# Fitting a nanobody to a mixed hydrophobic and acidic surface

A surface that sets hydrophobic side chains beside acidic ones poses a double problem: a binder has to cover the greasy groups without leaving a carboxylate or an exposed stretch of backbone short of a partner. Such a site lay across the strands and loops of a gamma-butyrobetaine hydroxylase-like N-terminal domain-containing protein from Chloroflexota.

Target sequence: MNIPEEIKLLPDGIHILWNDGVWCSYEYRTVRFQCGCAHCVNEMTGVRVISLSEISSDIQAIDYMYIGKYAVQFLWTDLHTTGIYPFETLRKLCETQNQ

Starting nanobody (VHH): QVQLVESGGRLVQTGGSLRLSCAASGDTFSITIMGWFRQAPGKEREFVAAIRVSDGSTYYADSVAGRFTISRDNAKNTVALQMNSLKPEDTAIYYCAAVVRTSSGRFKLYWGQGTQVTVSS

The predicted pose of the binder on its target:
């Protein structure tokens, strides 16, 4: 099970060191767009209701908190706070980007 | 636990300027970021601007960048939105918002009641 050892919020994005020694880098706008909360995705249909044009081009995460032992919540500069990102989701996103 | 009160909304003409203010009260020491949203009739509420409490960094929606300026007076727990070069599409109810870092380890969003801005041609 991959668990973050370190999360850094840098000018170019989110950087996560995983417990297996892998570093992952994520663009802020990509992670913000991937939010799965009820405000961003219709829970009944699974269709994303937010578009990239609705997200500021300079969106950033400015803080984070661990949710239990399985996820992280980010605080976004558009004050979006309902996004909870399972570690598995973030690791898969990184692995997909590196393919 | 946080209360937000907006003021300053009114009718202005296209090209005009307007300054909104928002006062925070209650448990204000846990506020980490404050900002403004707006909601035009028949549209979703949208982000306008934000200011980070710790370092004063500012963030803007693409549609208002260069025309609007957010500022904060730390001593008075107030945030202001200076709106210049106003357009009819800026017509909306403007809401003050604040995010707190709760003692239970979550971010929680608080809203004001809104103030109406109307931009006429």
């Amino acid at each position: 099970m991959n668990i973050p050892e370190e999360i850094k919020l840098l000018p170019d994005g989110i950087h996560i060191l995983w417990n297996d020694g892998v570093w992952c880098s994520y663009e802020y706008r990509t992670v913000r767009f991937q939010c799965g909360c009820a405000h961003c995705v219709n829970e009944m249909t699974g269709v994303r209701v937010i578009s990239l044009s609705e997200i500021s081009s300079d969106i950033q995460a400015i803080d984070y908190m661990y949710i239990g032992k399985y996820a992280v919540q980010f605080l976004w500069t558009d004050l979006h706070t309902t996004g909870i990102y399972p570690f598995e989701t973030l690791r898969k996103l990184c692995e997909t980007q590196n393919q | 636990q946080v209360q937000l009160v907006e003021s300053g909304g009114r009718l202005v003409q296209t090209g005009g300027s307007l300054r909104l203010s928002c006062a925070a009260s209650g448990d204000t020491f846990s506020i980490t970021i404050m900002g403004w949203f707006r909601q035009a009739p028949g549209k979703e509420r949208e982000f306008v601007a934000a200011i980070r409490v710790s370092d004063g960094s500012t963030y803007y929606a693409d549609s208002v960048a260069g025309r609007f300026t957010i500022s904060r007076d730390n001593a008075k727990n107030t945030v202001a939105l200076q709106m210049n070069s106003l357009k009819p599409e800026d017509t909306a109810i403007y809401y003050c918002a604040a995010v707190v870092r709760t003692s239970s380890g979550r971010f929680k969003l608080y809203w004001g009641q809104g103030t109406q801005v109307t931009v006429s041609s």

All structures and binding changes described here were computed predictions, not measurements. Residues are numbered sequentially along each chain, not by an antibody scheme. Each design was made from, and compared with, the best one so far, called the parent.

## The leucine patch and the neighbouring strands

Gly35Lys, in the binder's CDR1, was predicted to make it bind far worse. The glycine had only grazed target Leu79, and the variant could not be placed reliably on the target. A long, charged side chain probably had too little room beside that leucine.

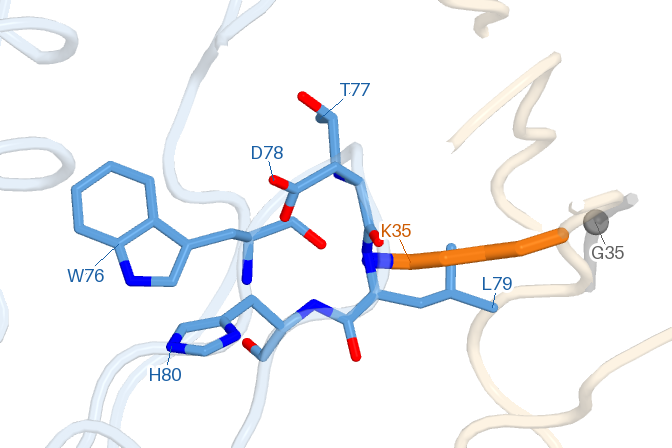
Gly35Lys is laid onto the parent's pose near target Thr77, Asp78 and Leu79, with the old residue gray, the new one orange and the target blue. In every panel, a dashed line is a polar contact in that particular model; the discussion ignores those that don't recur across predictions.

The variant with Gly105Leu and Phe107Thr, both in CDR3, bound far worse in the prediction. Binder Phe107 had lain against target Asp63, Tyr64, Met65, Gln73, Phe74, Leu75 and Thr81, with its backbone hydrogen-bonded to Gln73, while binder Gly105 had skimmed target Met65, Ile67 and Gln73. No dependable complex emerged. Losing so well surrounded a ring was a likely cause, although the added leucine could also have interfered.

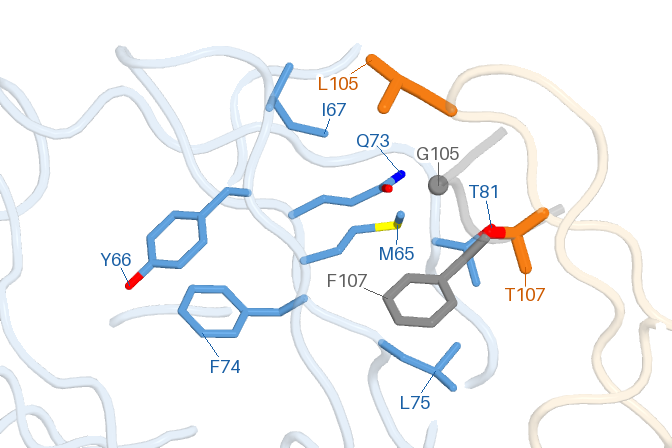
Phe107Thr and Gly105Leu are shown with target Met65, Ile67, Gln73 and Leu75.

Val99Leu with Arg106Lys rendered the modelled binder much less sticky. In CDR3, Val99 had rested on a patch formed by target Leu75, Leu79 and Thr81, and Arg106 on target Ile67. Both replacements preserved chemical class, yet the pose became uncertain, suggesting that shape mattered at one or both positions.

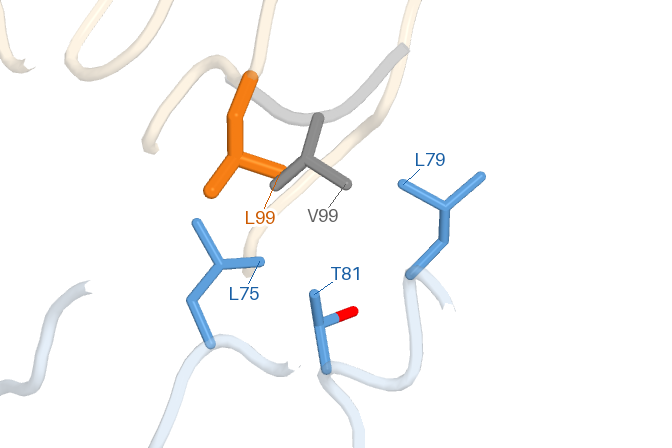
Val99Leu is shown beside target Leu75, Leu79 and Thr81.

With Arg52Gly and Leu109Tyr, predicted binding went up, and this design became the parent. In CDR3, Leu109 had contacted only target Leu79, whereas the tyrosine covered Leu75, Leu79 and Thr81 and hydrogen-bonded to the backbone of target Trp76. In CDR2, glycine gave up the arginine's packing and backbone hydrogen bond at target Ile62.

The binder also shifted. Its Thr32 and Ile33 left the leucine patch for target Asp63, the threonine forming a hydrogen bond, and its Tyr59 settled against target Ile62. The gain could have come from the new ring, from removing the arginine, or from the resulting pose.

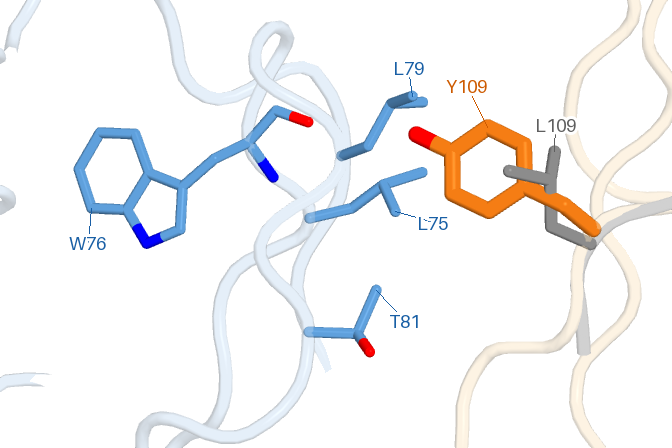
Leu109Tyr is shown with target Leu75, Trp76, Leu79 and Thr81, the old binder laid onto the new pose.

The model suggested that Val99Ala with Tyr109Leu left affinity lower than before. The alanine still reached target Leu75, but the leucine kept only target Leu79. The pose moved, returning binder Ile33 to the leucine patch and breaking the hydrogen bonds from binder Thr32 to target Asp63 and from the binder's Tyr60 backbone to target Gln60. Two smaller side chains apparently failed to support the parent's orientation.

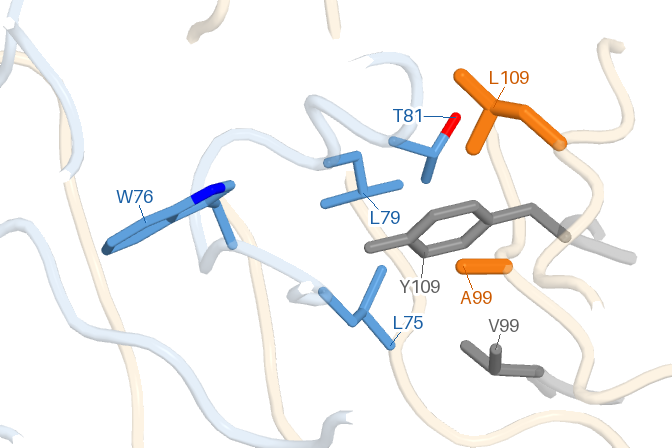
Tyr109Leu and Val99Ala are shown against target Leu75, Trp76, Leu79 and Thr81.

Tyr59Ile with Tyr109Glu made predicted binding far worse. The binder lost the ring on target Ile62 and the ring on the leucine patch together, and had no trustworthy pose. Burying a carboxylate against leucines is generally costly, but that effect could not be separated from the change in CDR2.

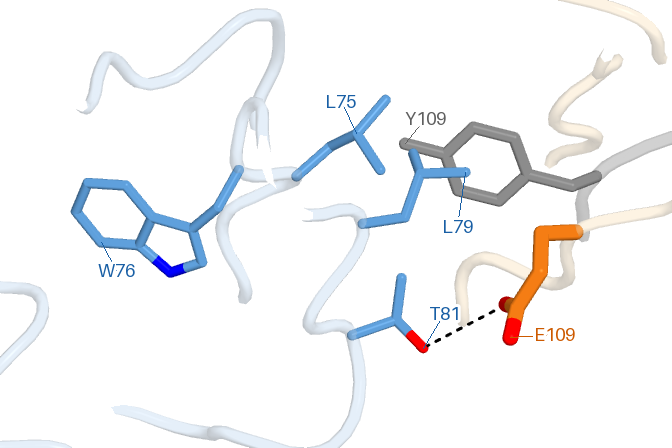
Tyr109Glu is shown near target Leu75, Trp76, Leu79 and Thr81.

## Packing around target Ile62, Met65 and Leu75

The Ile33Leu variant was expected to bind worse. Binder Ile33 had touched both Ile62 and Asp63 of the target, and leucine retained only Ile62. Since the two side chains are isomers, the result suggested that branching close to the backbone suited this spot.

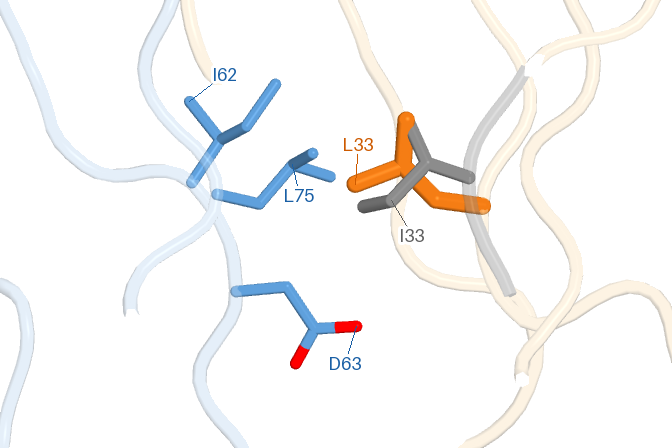
Ile33Leu is shown with target Ile62, Asp63 and Leu75.

Phe107Ser with Tyr109Phe left the binder far less sticky in the model. Serine removed the ring spanning the target's strands, while phenylalanine lacked the hydroxyl available to bond with target Trp76. No convincing pose remained. The lost ring seemed the larger disruption, though neither replacement was tried alone.

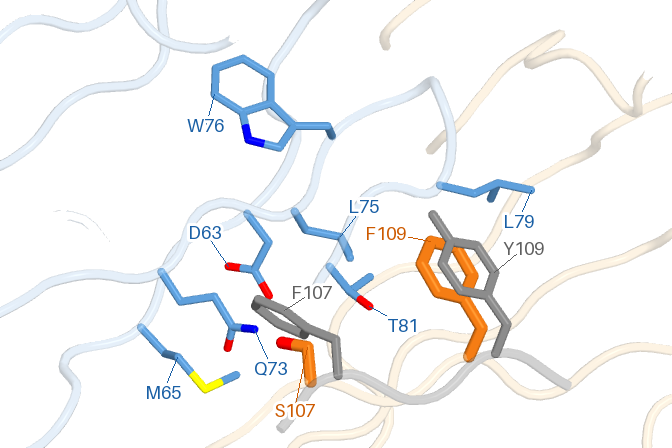
Phe107Ser and Tyr109Phe are shown with target Met65, Gln73, Leu75, Trp76 and Leu79.

With Ala50Trp and Gly105Tyr, computed binding fell sharply. Binder Ala50 had just brushed target Ile62, as binder Gly105 had brushed target Met65, Ile67 and Gln73. The variant could not be docked with confidence, so at least one of these small residues probably occupied a space too tight for an aromatic ring.

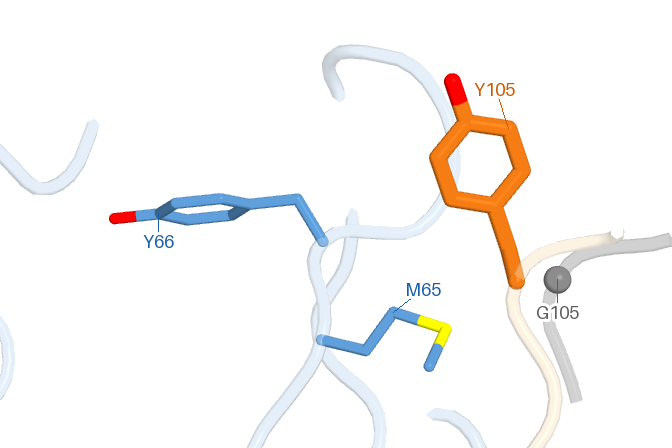
Gly105Tyr is shown next to target Met65 and Tyr66.

## CDR1 and target Asp63

The model indicated that Thr32Glu with Tyr109Leu left affinity far lower. The first replacement put an acid where the binder had hydrogen-bonded to target Asp63, and the second removed the ring from the leucine patch. Charge repulsion was plausible, but there was no reliable structure in which to check it.

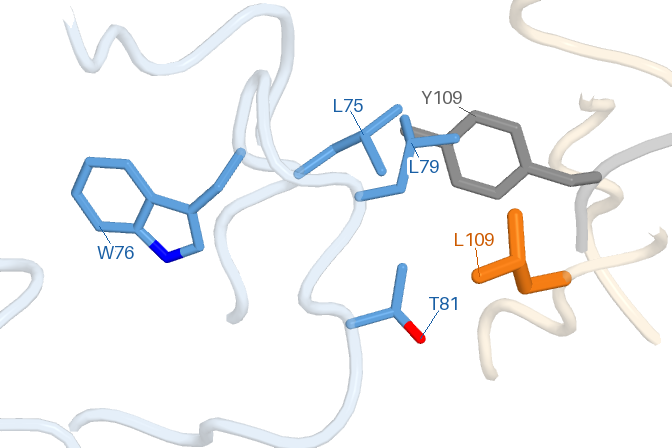
Tyr109Leu is shown facing target Leu75, Trp76, Leu79 and Thr81.

Thr32Gln with Val99Ile was predicted to make the nanobody bind far worse. Glutamine made only glancing contact with target Asp63 in place of the threonine's hydrogen bond, while isoleucine met target Leu75 as valine had. The visible loss was at binder position 32, where a short hydroxyl side chain may have fitted better than a long amide, but the extra bulk at 99 could have contributed.

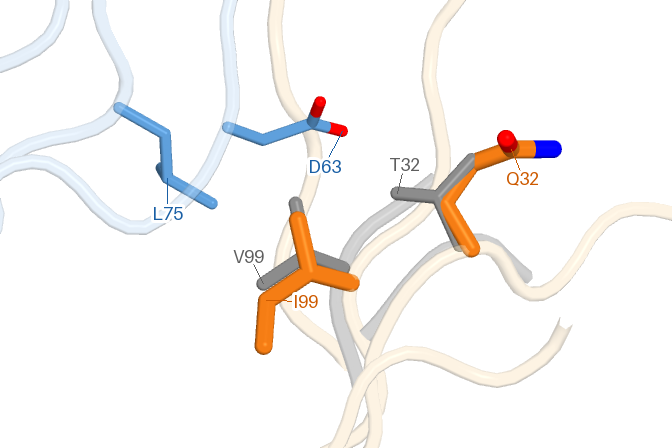
Val99Ile and Thr32Gln are shown with target Asp63 and Leu75.

The variant carrying Ile33Met and Tyr109Met bound worse in the model. Binder Met33 kept target Ile62 but exchanged Asp63 for Leu79, which was also the only residue that binder Met109 packed against. The pose shifted, and the hydrogen bonds to target Asp63 and Gln60 disappeared. New contacts along target Thr77, Asp78 and Leu79 apparently did not compensate.

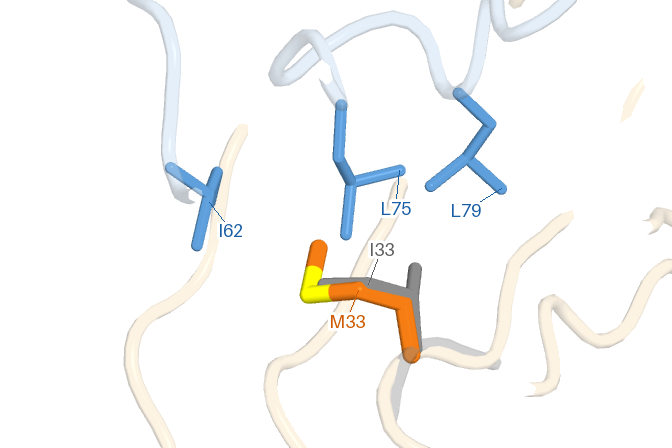
Ile33Met is shown with target Ile62, Leu75 and Leu79, the old binder laid onto the new pose.

Thr32Glu with Lys108Gln rendered the binder much less sticky, by prediction. Binder position 108 had no consistent target contact before or after, whereas the glutamate sat close to target Asp63, turning a hydrogen bond into a meeting of like charges. Repulsion was the most direct explanation, although the earlier glutamine design hinted that length mattered too.

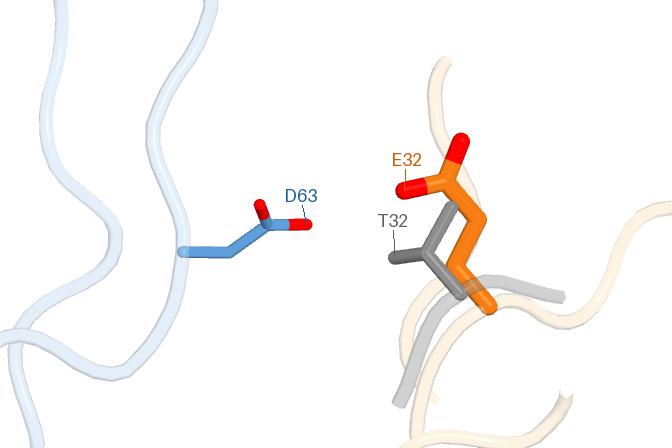
Thr32Glu is shown beside target Asp63.

With Phe29Ser, predicted binding stayed about where it was. Neither side chain at this CDR1 position made lasting contact with the target, which probably explained why so large a chemical change mattered so little. It was not carried forward.

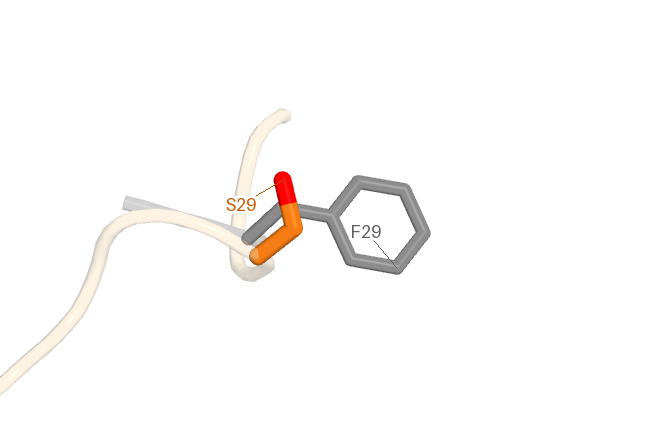
Phe29Ser is shown with no target residue close enough to be drawn.

## CDR3 across the target's strands

The model suggested that Arg101His with Gly105Ala left affinity higher, and both replacements entered the parent. Binder Arg101 had formed a salt bridge with target Asp63, hydrogen-bonded to the backbone of target Tyr64 and leaned on target Met65. Histidine instead hydrogen-bonded to Asp63 and packed against both Asp63 and Met65, and binder Phe107 regained target Thr81. Alanine touched the target as lightly as glycine had. A compact polar ring may have suited the adjoining acid and methionine, but this design alone could not assign the credit.

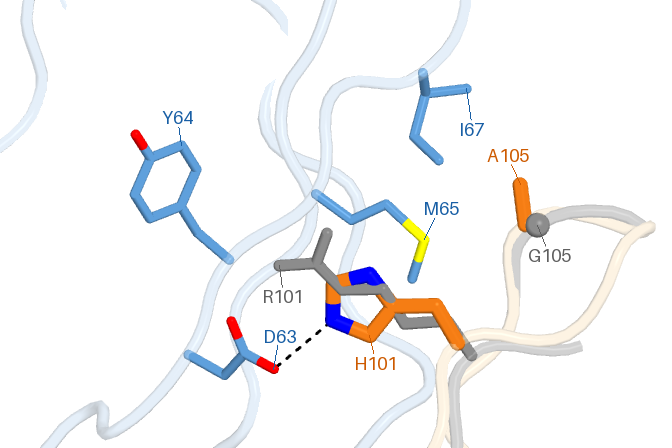
Arg101His and Gly105Ala are shown with target Asp63, Tyr64, Met65 and Ile67.

Val99Arg with Arg106Gln made computed binding far worse. Binder Val99 had sat on target Leu75, while binder Arg106 by then only skirted target Met65 and Gln73. The variant found no credible pose, plausibly because a long cation had replaced a small hydrophobic contact, though the glutamine's share was unknown.

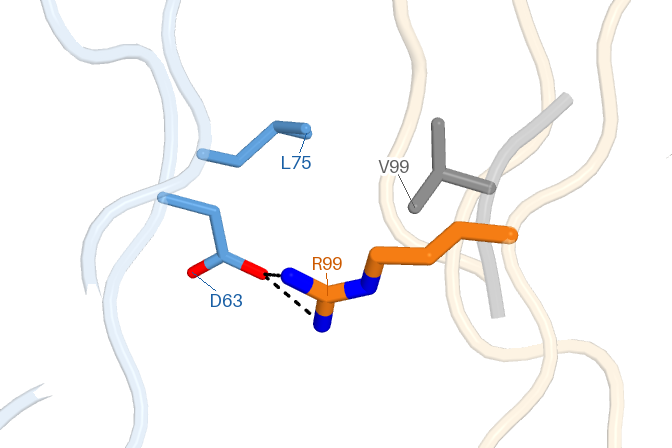
Val99Arg is shown near target Asp63 and Leu75.

The Tyr109Ile variant was predicted to bind better and became the parent. In the preceding parent, the tyrosine had still covered target Leu75 and Leu79 but no longer hydrogen-bonded to Trp76. Isoleucine only grazed the two leucines, so the contacts did not explain the gain. The result did show that an aromatic ring was dispensable here in this background.

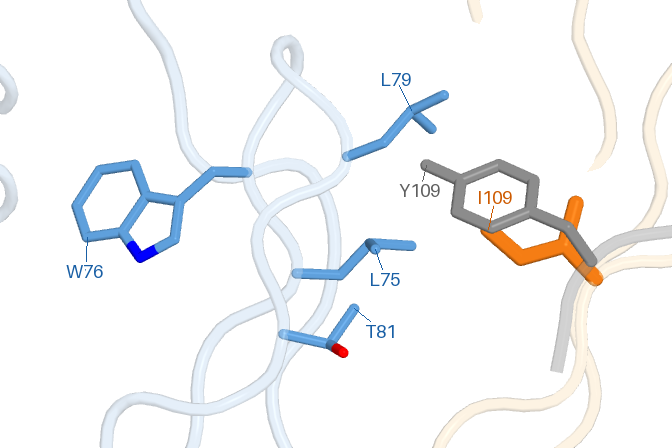
Tyr109Ile is shown with target Leu75, Trp76, Leu79 and Thr81.

With His101Tyr and Phe107Tyr, modelled binding dropped steeply. Both original binder rings had packed against target Asp63 and Met65, and enlarging them together left no well-defined complex. Crowding or a buried, unpaired hydroxyl could have been responsible, at either position.

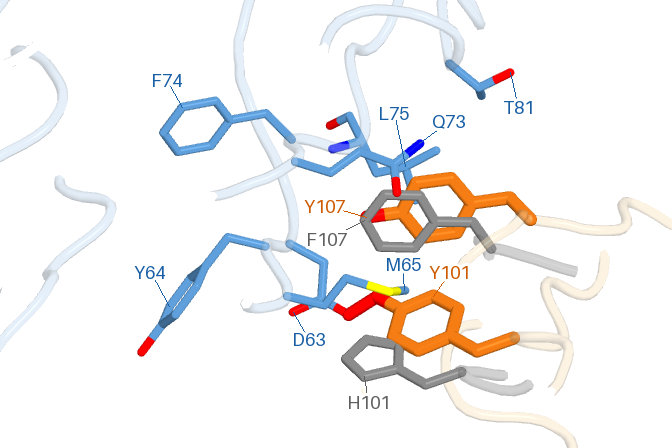
Phe107Tyr and His101Tyr are shown among target Asp63, Met65, Gln73 and Leu75.

The model indicated that His101Arg left affinity lower than the parent's. Arginine restored the salt bridge to target Asp63 and the hydrogen bond to the target's Tyr64 backbone, but binder Phe47 lost target Ile62 and binder Tyr59 lost target Leu9. This single reversal isolated a preference for histidine. Accommodating the longer side chain may have cost more in distant packing than its polar contacts returned.

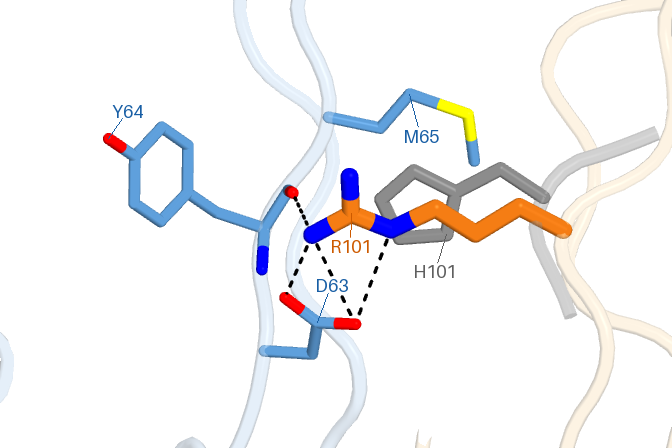
His101Arg is shown with target Asp63, Tyr64 and Met65.

## The whole interface

The best design was the one produced by Tyr109Ile. Relative to the start it carried Arg52Gly, Arg101His, Gly105Ala and Leu109Ile, and it was predicted to bind far better, with a confidently modelled interface.

Final sequence: QVQLVESGGRLVQTGGSLRLSCAASGDTFSITIMGWFRQAPGKEREFVAAIGVSDGSTYYADSVAGRFTISRDNAKNTVALQMNSLKPEDTAIYYCAAVVHTSSARFKIYWGQGTQVTVSS

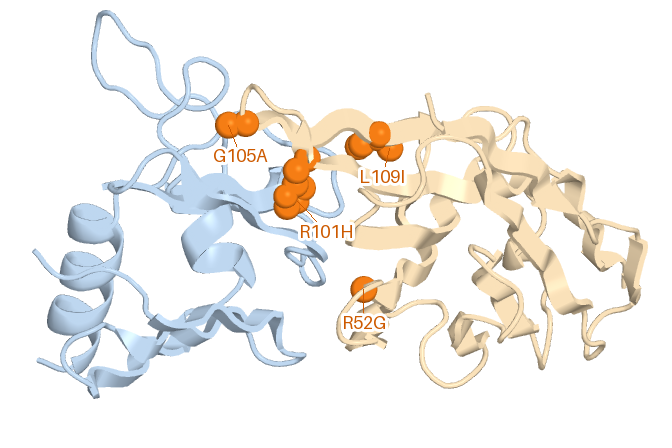
The final complex is shown with the target pale blue, the binder pale orange and the side chains that differ from the start as orange spheres.

The predictions favored a binder centred on Phe107, whose ring made the broadest contact with the target's strands. Around target Asp63 they favored compact partners: Thr32 and His101 for hydrogen bonds, and Ile33 for packing that extended to target Ile62. At the leucine patch they favored the branched hydrophobic residues Val99 and Ile109. Binder aromatics completed the interface, with Phe37 and Trp111 on target Leu79, Phe47 on target Ile62 and Thr77, and Tyr59 on target Leu9 and Ile62. The backbones of binder Tyr60 and Asp62 bonded to target Gln60 and Asp58, respectively.

The predictions disfavored designs with an acid or long amide at binder position 32, lysine at 35, bulk at 50 or 105, charge facing the leucines, or any tested replacement of Val99 or Phe107. Most of those warnings came from paired replacements and remained inferences. The preferences isolated by single changes were isoleucine over leucine at 33, glycine over lysine at 35, histidine over arginine at 101, and isoleucine over tyrosine at 109.